The target is a bacterial DAGKc domain-containing protein.

Target sequence: MLVVNTRSRSGREAFETARETLVARGVSIVECHALSRADRLDAVVERMVARGTRRLIVGGGDGTLSRAVVRLLGRDVTLGVLPLGTGNDFARSLGIPPDIEAACDVIAQGYTARVDVGLANGRPFLNAASLGLATGIAKRLTKRLKQRAGKLAYPVAAAAEMKDLRPFHIRLKADDQELALDVLQLVVGNGLYHGAGNMVAPDARLDDRRLDIYAIAAPSAASGHEGTGLGQLQDIATLMRVALSLRSGEHVEHPAVTALRAARLYVEAAPVQEVNADGELVGKTPMRFEVAPAALRVYAPAPS

Starting minibinder: MTKREVFERKFNGLRAEFLRALAKAERSGSKDDYRTAISIGARALEKWAMLNYLEANGLADLPATEDDDDD

All structures and binding effects described here are computed predictions, and none has been measured.

## Variant 1: E55L

E55L is predicted to neither help nor hurt binding. In the starting design, which is the first reference, the binder's Glu55 forms salt bridges with the target's Arg92 and Arg247. Leucine has no charge and only grazes the target's Arg92 and Pro98. A new hydrogen bond from binder Asn52 to target Asn198 may offset the loss.

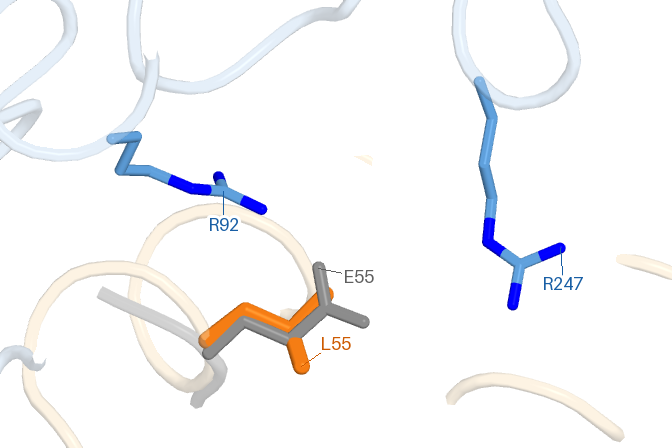
E55L near target Arg92 and Arg247, with the old side chain in gray, the new one in orange and target residues in blue. The close-ups each come from a single predicted structure, whose polar contacts are dashed; only those that persist from model to model count as bonds in the text.

## Variant 2: L45V

Honestly, L45V looks like a wash in the predictions. Leu45, on the binder's second helix, rests against the target's Met240 and Leu244. The shorter valine reaches only Leu244, and binder Glu55 loses its salt bridge to target Arg92. Neither loss shows in the outcome.

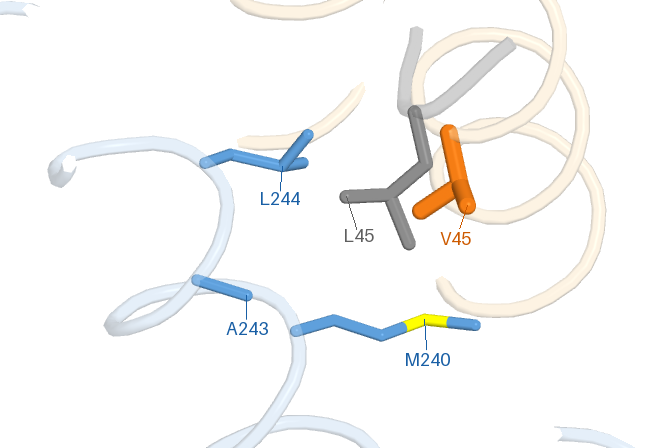
L45V with target Met240, Ala243 and Leu244.

## Variant 3: K31P

For K31P, the computed verdict is neutral. The binder's Lys31 lies against target Gly229, Leu230 and Leu233, while proline only brushes the leucines. Elsewhere, binder Asn52 gains a hydrogen bond to target Asn198, and binder Tyr53 meets target Lys151.

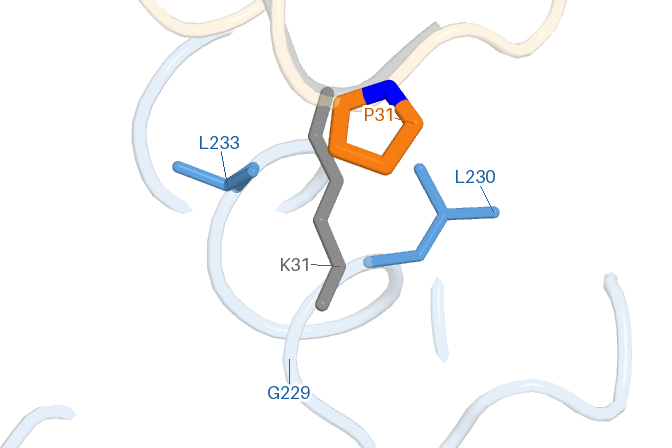
K31P with target Gly229, Leu230 and Leu233.

## Variant 4: N52S

With N52S, binding is expected to stay level with the reference. Here the binder's Asn52 makes only glancing contact with target Ala196 and Arg247, and serine is just as tenuous near target Arg92. One loosely engaged polar group replaces another.

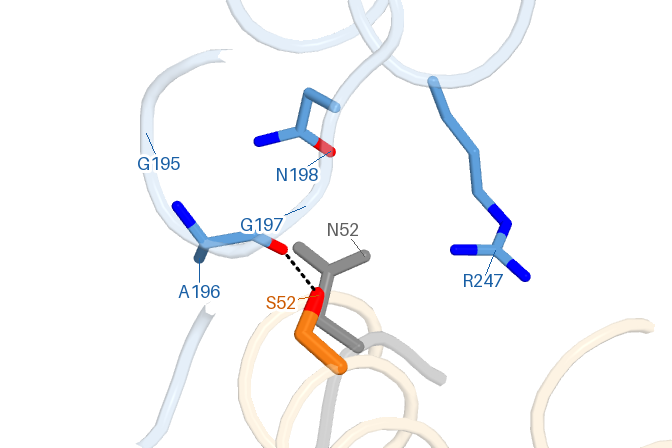
N52S with target Gly195 through Asn198 and Arg247.

## Variant 5: N57Q

The predicted call on N57Q is favorable. Asn57, on the binder's second helix, has no lasting contact with the target. Glutamine carries the same amide one methylene farther out and hydrogen-bonds to the backbone of target Gly85 and Thr86. Loops often leave backbone groups available for pairing, and the extra reach probably lets the amide use them. This variant becomes the reference.

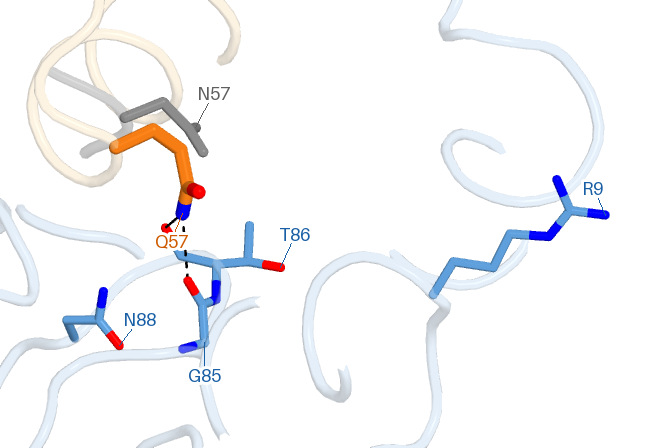
N57Q with target Arg9, Gly85, Thr86 and Asn88.

## Variant 6: A56V

Bearing A56V, the binder is predicted to hold the target less strongly. Its Ala56 sits against Gly87 in that same target loop. Valine contacts target Thr86 instead, and binder Gln57 loses its hydrogen bond to the Thr86 backbone. The branched side chain probably crowds a close approach that Gln57 needs.

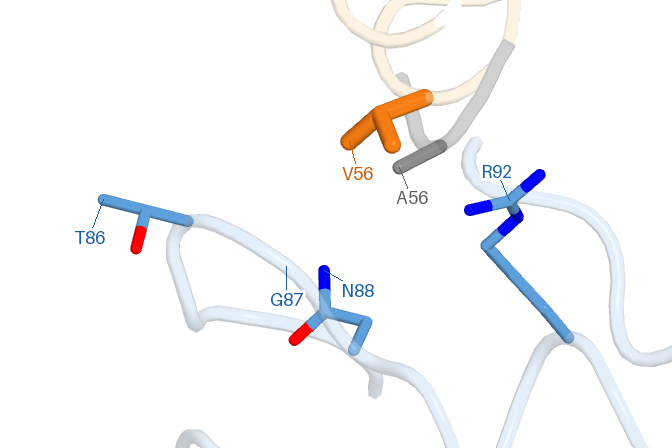
A56V with target Thr86, Gly87, Asn88 and Arg92.

## Variant 7: L19A

L19A neither helps nor hurts modelled binding. Leu19, on the binder's first helix, leans on target Arg241, and alanine loses that contact. It may be dispensable because the binder's Phe18 and Leu22 also cover this arginine.

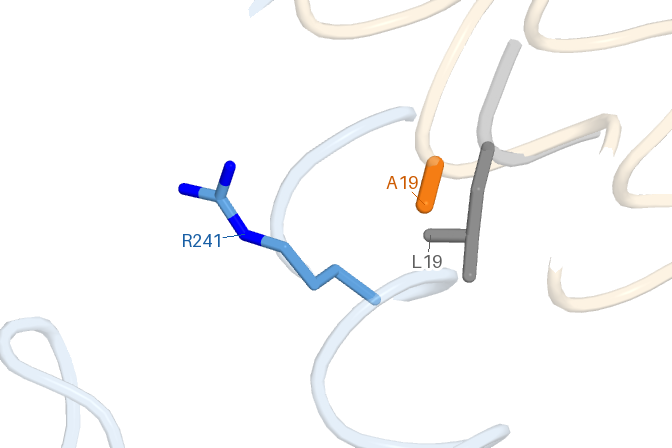
L19A with target Arg241.

## Variant 8: L45I

L45I looks like a wash for predicted binding. In the current reference, binder Leu45 touches target Tyr154, Met240 and Leu244. Isoleucine keeps the latter pair and gives up the tyrosine. Together with the valine result, this suggests that the exact aliphatic shape matters little here.

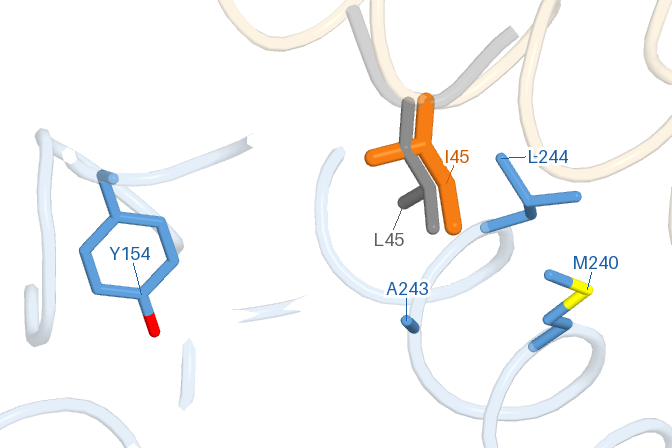
L45I with target Tyr154, Met240, Ala243 and Leu244.

## Variant 9: G29Y

Looking at G29Y, the predicted verdict is strongly unfavorable. Gly29, in the loop between the binder's helices, skims target Leu230, and tyrosine adds only a faint contact with target Gln234. The binder shifts on the target: its Lys31 leaves target Gly229, and its Leu51 and Glu55 lose their packing and salt bridge, respectively, with target Arg247. The turn may need glycine's backbone freedom, or it may lack room for a ring.

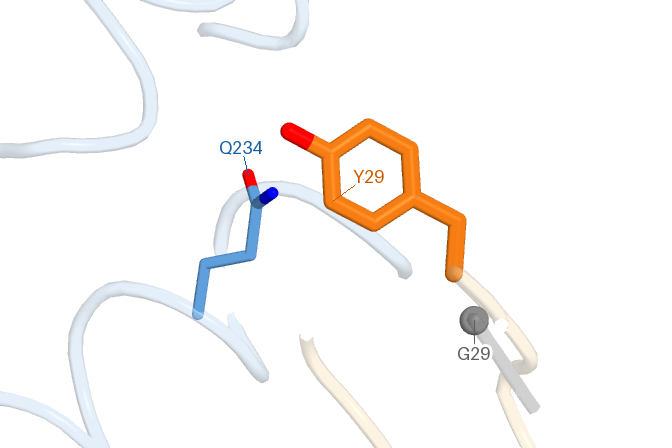
G29Y with target Gln234.

## Variant 10: Y53V

With Y53V, binding is expected to fall below the reference. Tyrosine and valine at this binder position both contact target Thr86. With valine, however, binder Gln57 loses its backbone hydrogen bonds to target Gly85 and Thr86, and binder Leu19 leaves target Arg241. The ring, a helical turn from Gln57, may help keep that end of the helix seated.

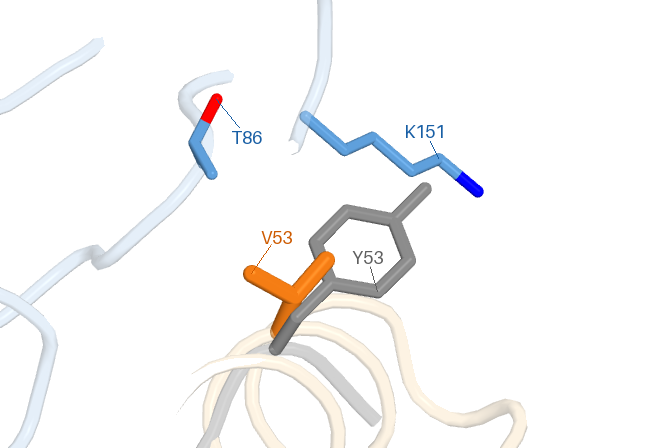
Y53V with target Thr86 and Lys151.

## Variant 11: L22M

The computed call on L22M is neutral. The binder's Leu22 rests on target Arg241, whereas methionine settles against Ala237, a turn away on the same target helix. It seems an even trade of nonpolar contact.

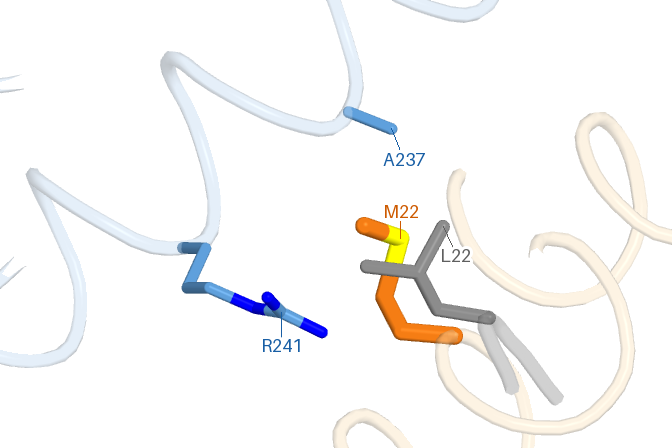
L22M with target Ala237 and Arg241.

## Variant 12: E46R

Carrying E46R, the binder is predicted to bind with about the same strength. Its Glu46 lies at the fringe of target Gly150, Lys151 and Tyr154, and arginine finds no consistent partner. Tolerating a charge reversal suggests that this position contributes little.

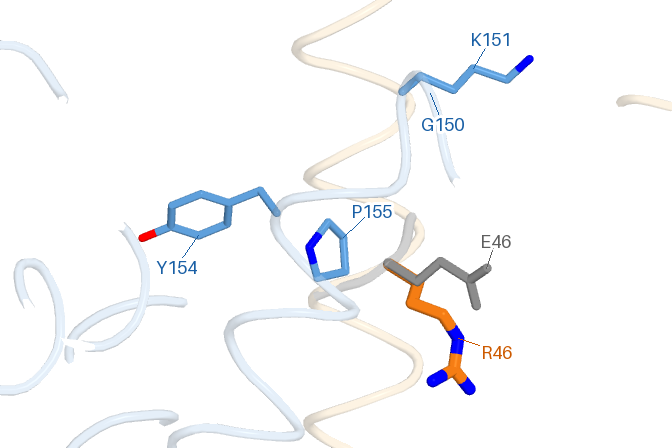
E46R with target Gly150, Lys151, Tyr154 and Pro155.

## Variant 13: W48Q

W48Q helps binding in the predictions. Trp48, on the binder's second helix, lies against target Asn198 and Arg247 and hydrogen-bonds to Asn198. Glutamine keeps the Arg247 contact and bonds to the backbone of target Ala243 instead. A slim, flexible amide may suit this polar spot better than a bulky indole. This variant, which also carries Gln57, becomes the reference.

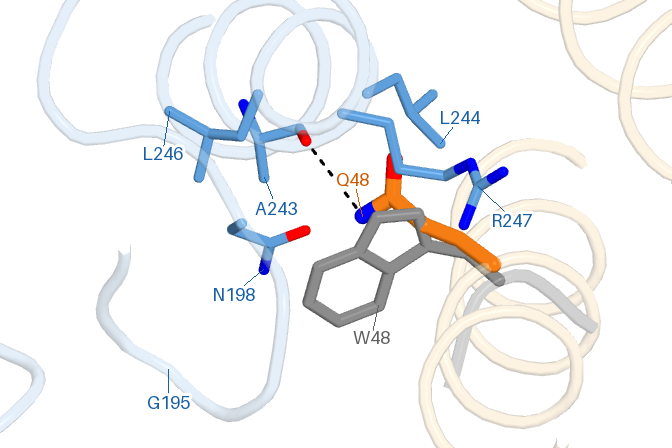
W48Q with target Gly195, Asn198, Ala243, Leu244, Leu246 and Arg247.

## Variant 14: E55N

E55N looks like a step backward for predicted binding. The binder's salt bridges to target Arg92 and Arg247 give way to slight contacts with those arginines and Pro98, although binder Phe11 now reaches Arg247. Losing the charge is a plausible cause, but not the whole story, since leucine removed it without penalty. That earlier variant had a different background and gained a hydrogen bond elsewhere.

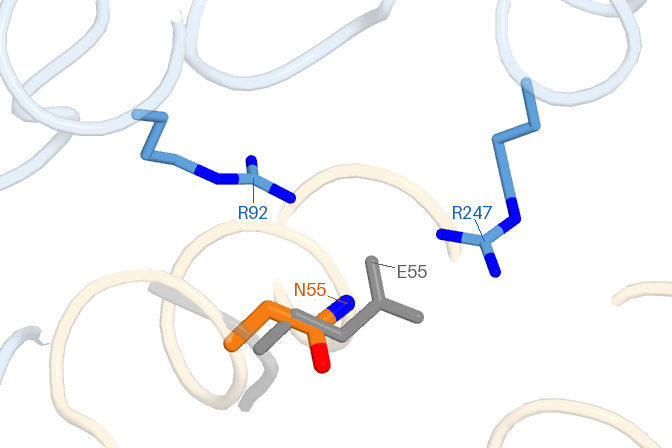
E55N with target Arg92 and Arg247.

## Variant 15: A44I

For A44I, the modelled verdict is unfavorable. The binder's Ala44 already touches target Leu244, and isoleucine finds no further partner. Binder Arg15 loses its hydrogen bond to the Leu244 backbone, and binder Arg4 ends up near the like-charged target Arg247. Binder Met50 gains contact with target Lys151, but the added bulk probably disturbs the fit around Leu244.

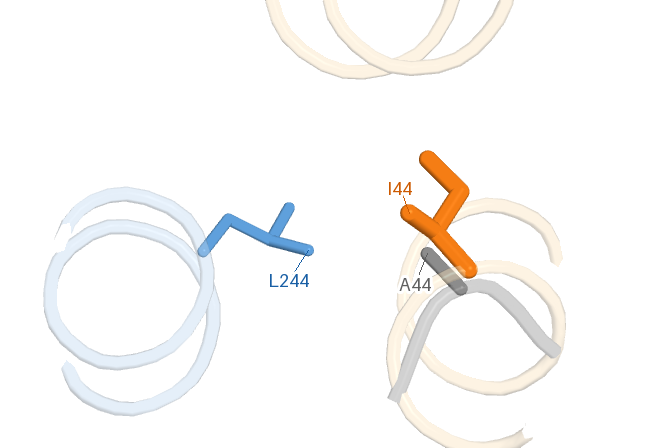
A44I with target Leu244.

## Variant 16: K31P

When K31P is made in the current reference, binding is expected to stay level. As before, the binder trades lysine's contact with target Gly229, Leu230 and Leu233 for a light touch on the leucines. No gains appear elsewhere this time, which suggests that the lysine contact is simply not essential.

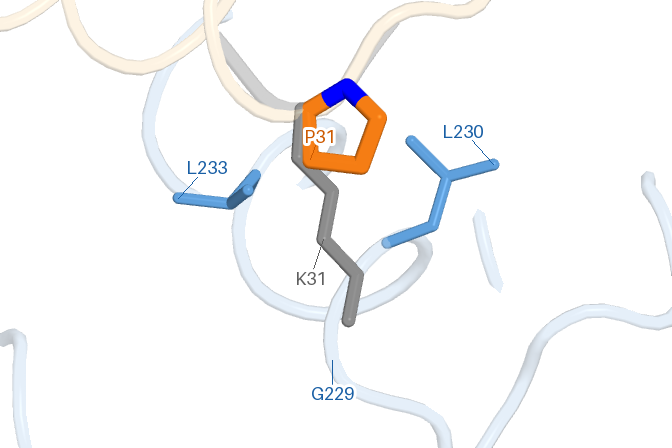
K31P with target Gly229, Leu230 and Leu233.

## Variant 17: Q57N

The predicted call on Q57N is unfavorable. In this reference, binder Gln57 hydrogen-bonds to target Arg9 and to the backbone of Gly85 and Thr86. Asparagine keeps only the Thr86 bond. Both directions of this swap therefore support the idea that the amide needs glutamine's length.

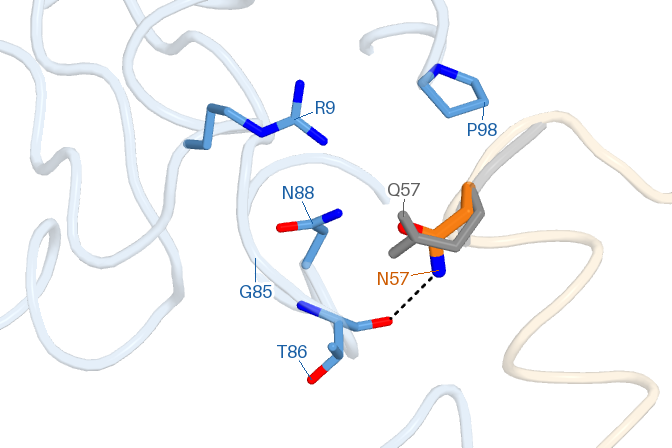
Q57N with target Arg9, Gly85, Thr86, Asn88 and Pro98.

## The final design

The best design carries just N57Q and W48Q. It is predicted to bind far better than the start, and its interface is modelled with confidence.

Final sequence: MTKREVFERKFNGLRAEFLRALAKAERSGSKDDYRTAISIGARALEKQAMLNYLEAQGLADLPATEDDDDD

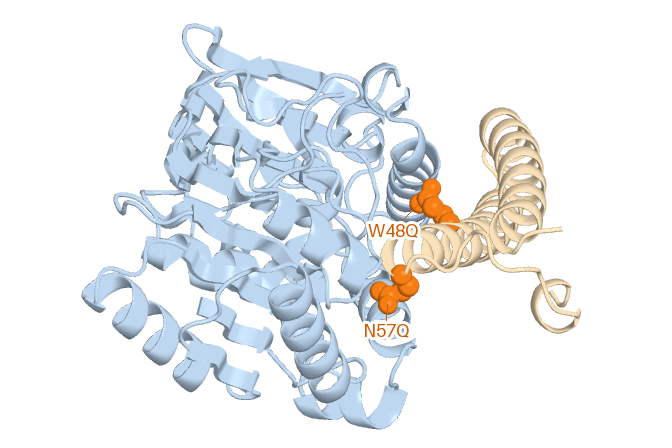
The whole final complex, with the target in pale blue, the binder in pale orange and the side chains changed from the start as orange spheres.

## What this target wants

The predictions favor a largely nonpolar face against the target's helical stretch from Leu230 to Leu244. The binder supplies it through Phe11, Phe18, Tyr34, Ile38, Ala44 and Leu45. Of these, only positions 44 and 45 were varied: alanine beats isoleucine at 44, while leucine, valine and isoleucine perform alike at 45.

Beside that face, the predictions favor well-placed amides. Binder Gln48 reaches the target's Ala243 backbone, and binder Gln57 reaches its Arg9 and the backbone of Gly85 and Thr86. In the final model, binder Asn52 also bonds to the target's Ala196 backbone, Asn198 and Arg247, although serine was tolerated in the starting design.

Complementary charges complete the interface. Binder Glu8 pairs with target Arg247, binder Glu55 with target Arg92 and Arg247, and binder Arg15 with target Glu250. Glutamate is the safer choice at 55, though the evidence is mixed.

Binder positions 19, 22, 31 and 46 tolerate the changes tried. The predictions argue against bulk at Ala44 or Ala56, against shrinking Tyr53 or Gln57, and most strongly against a large ring in place of the loop's Gly29.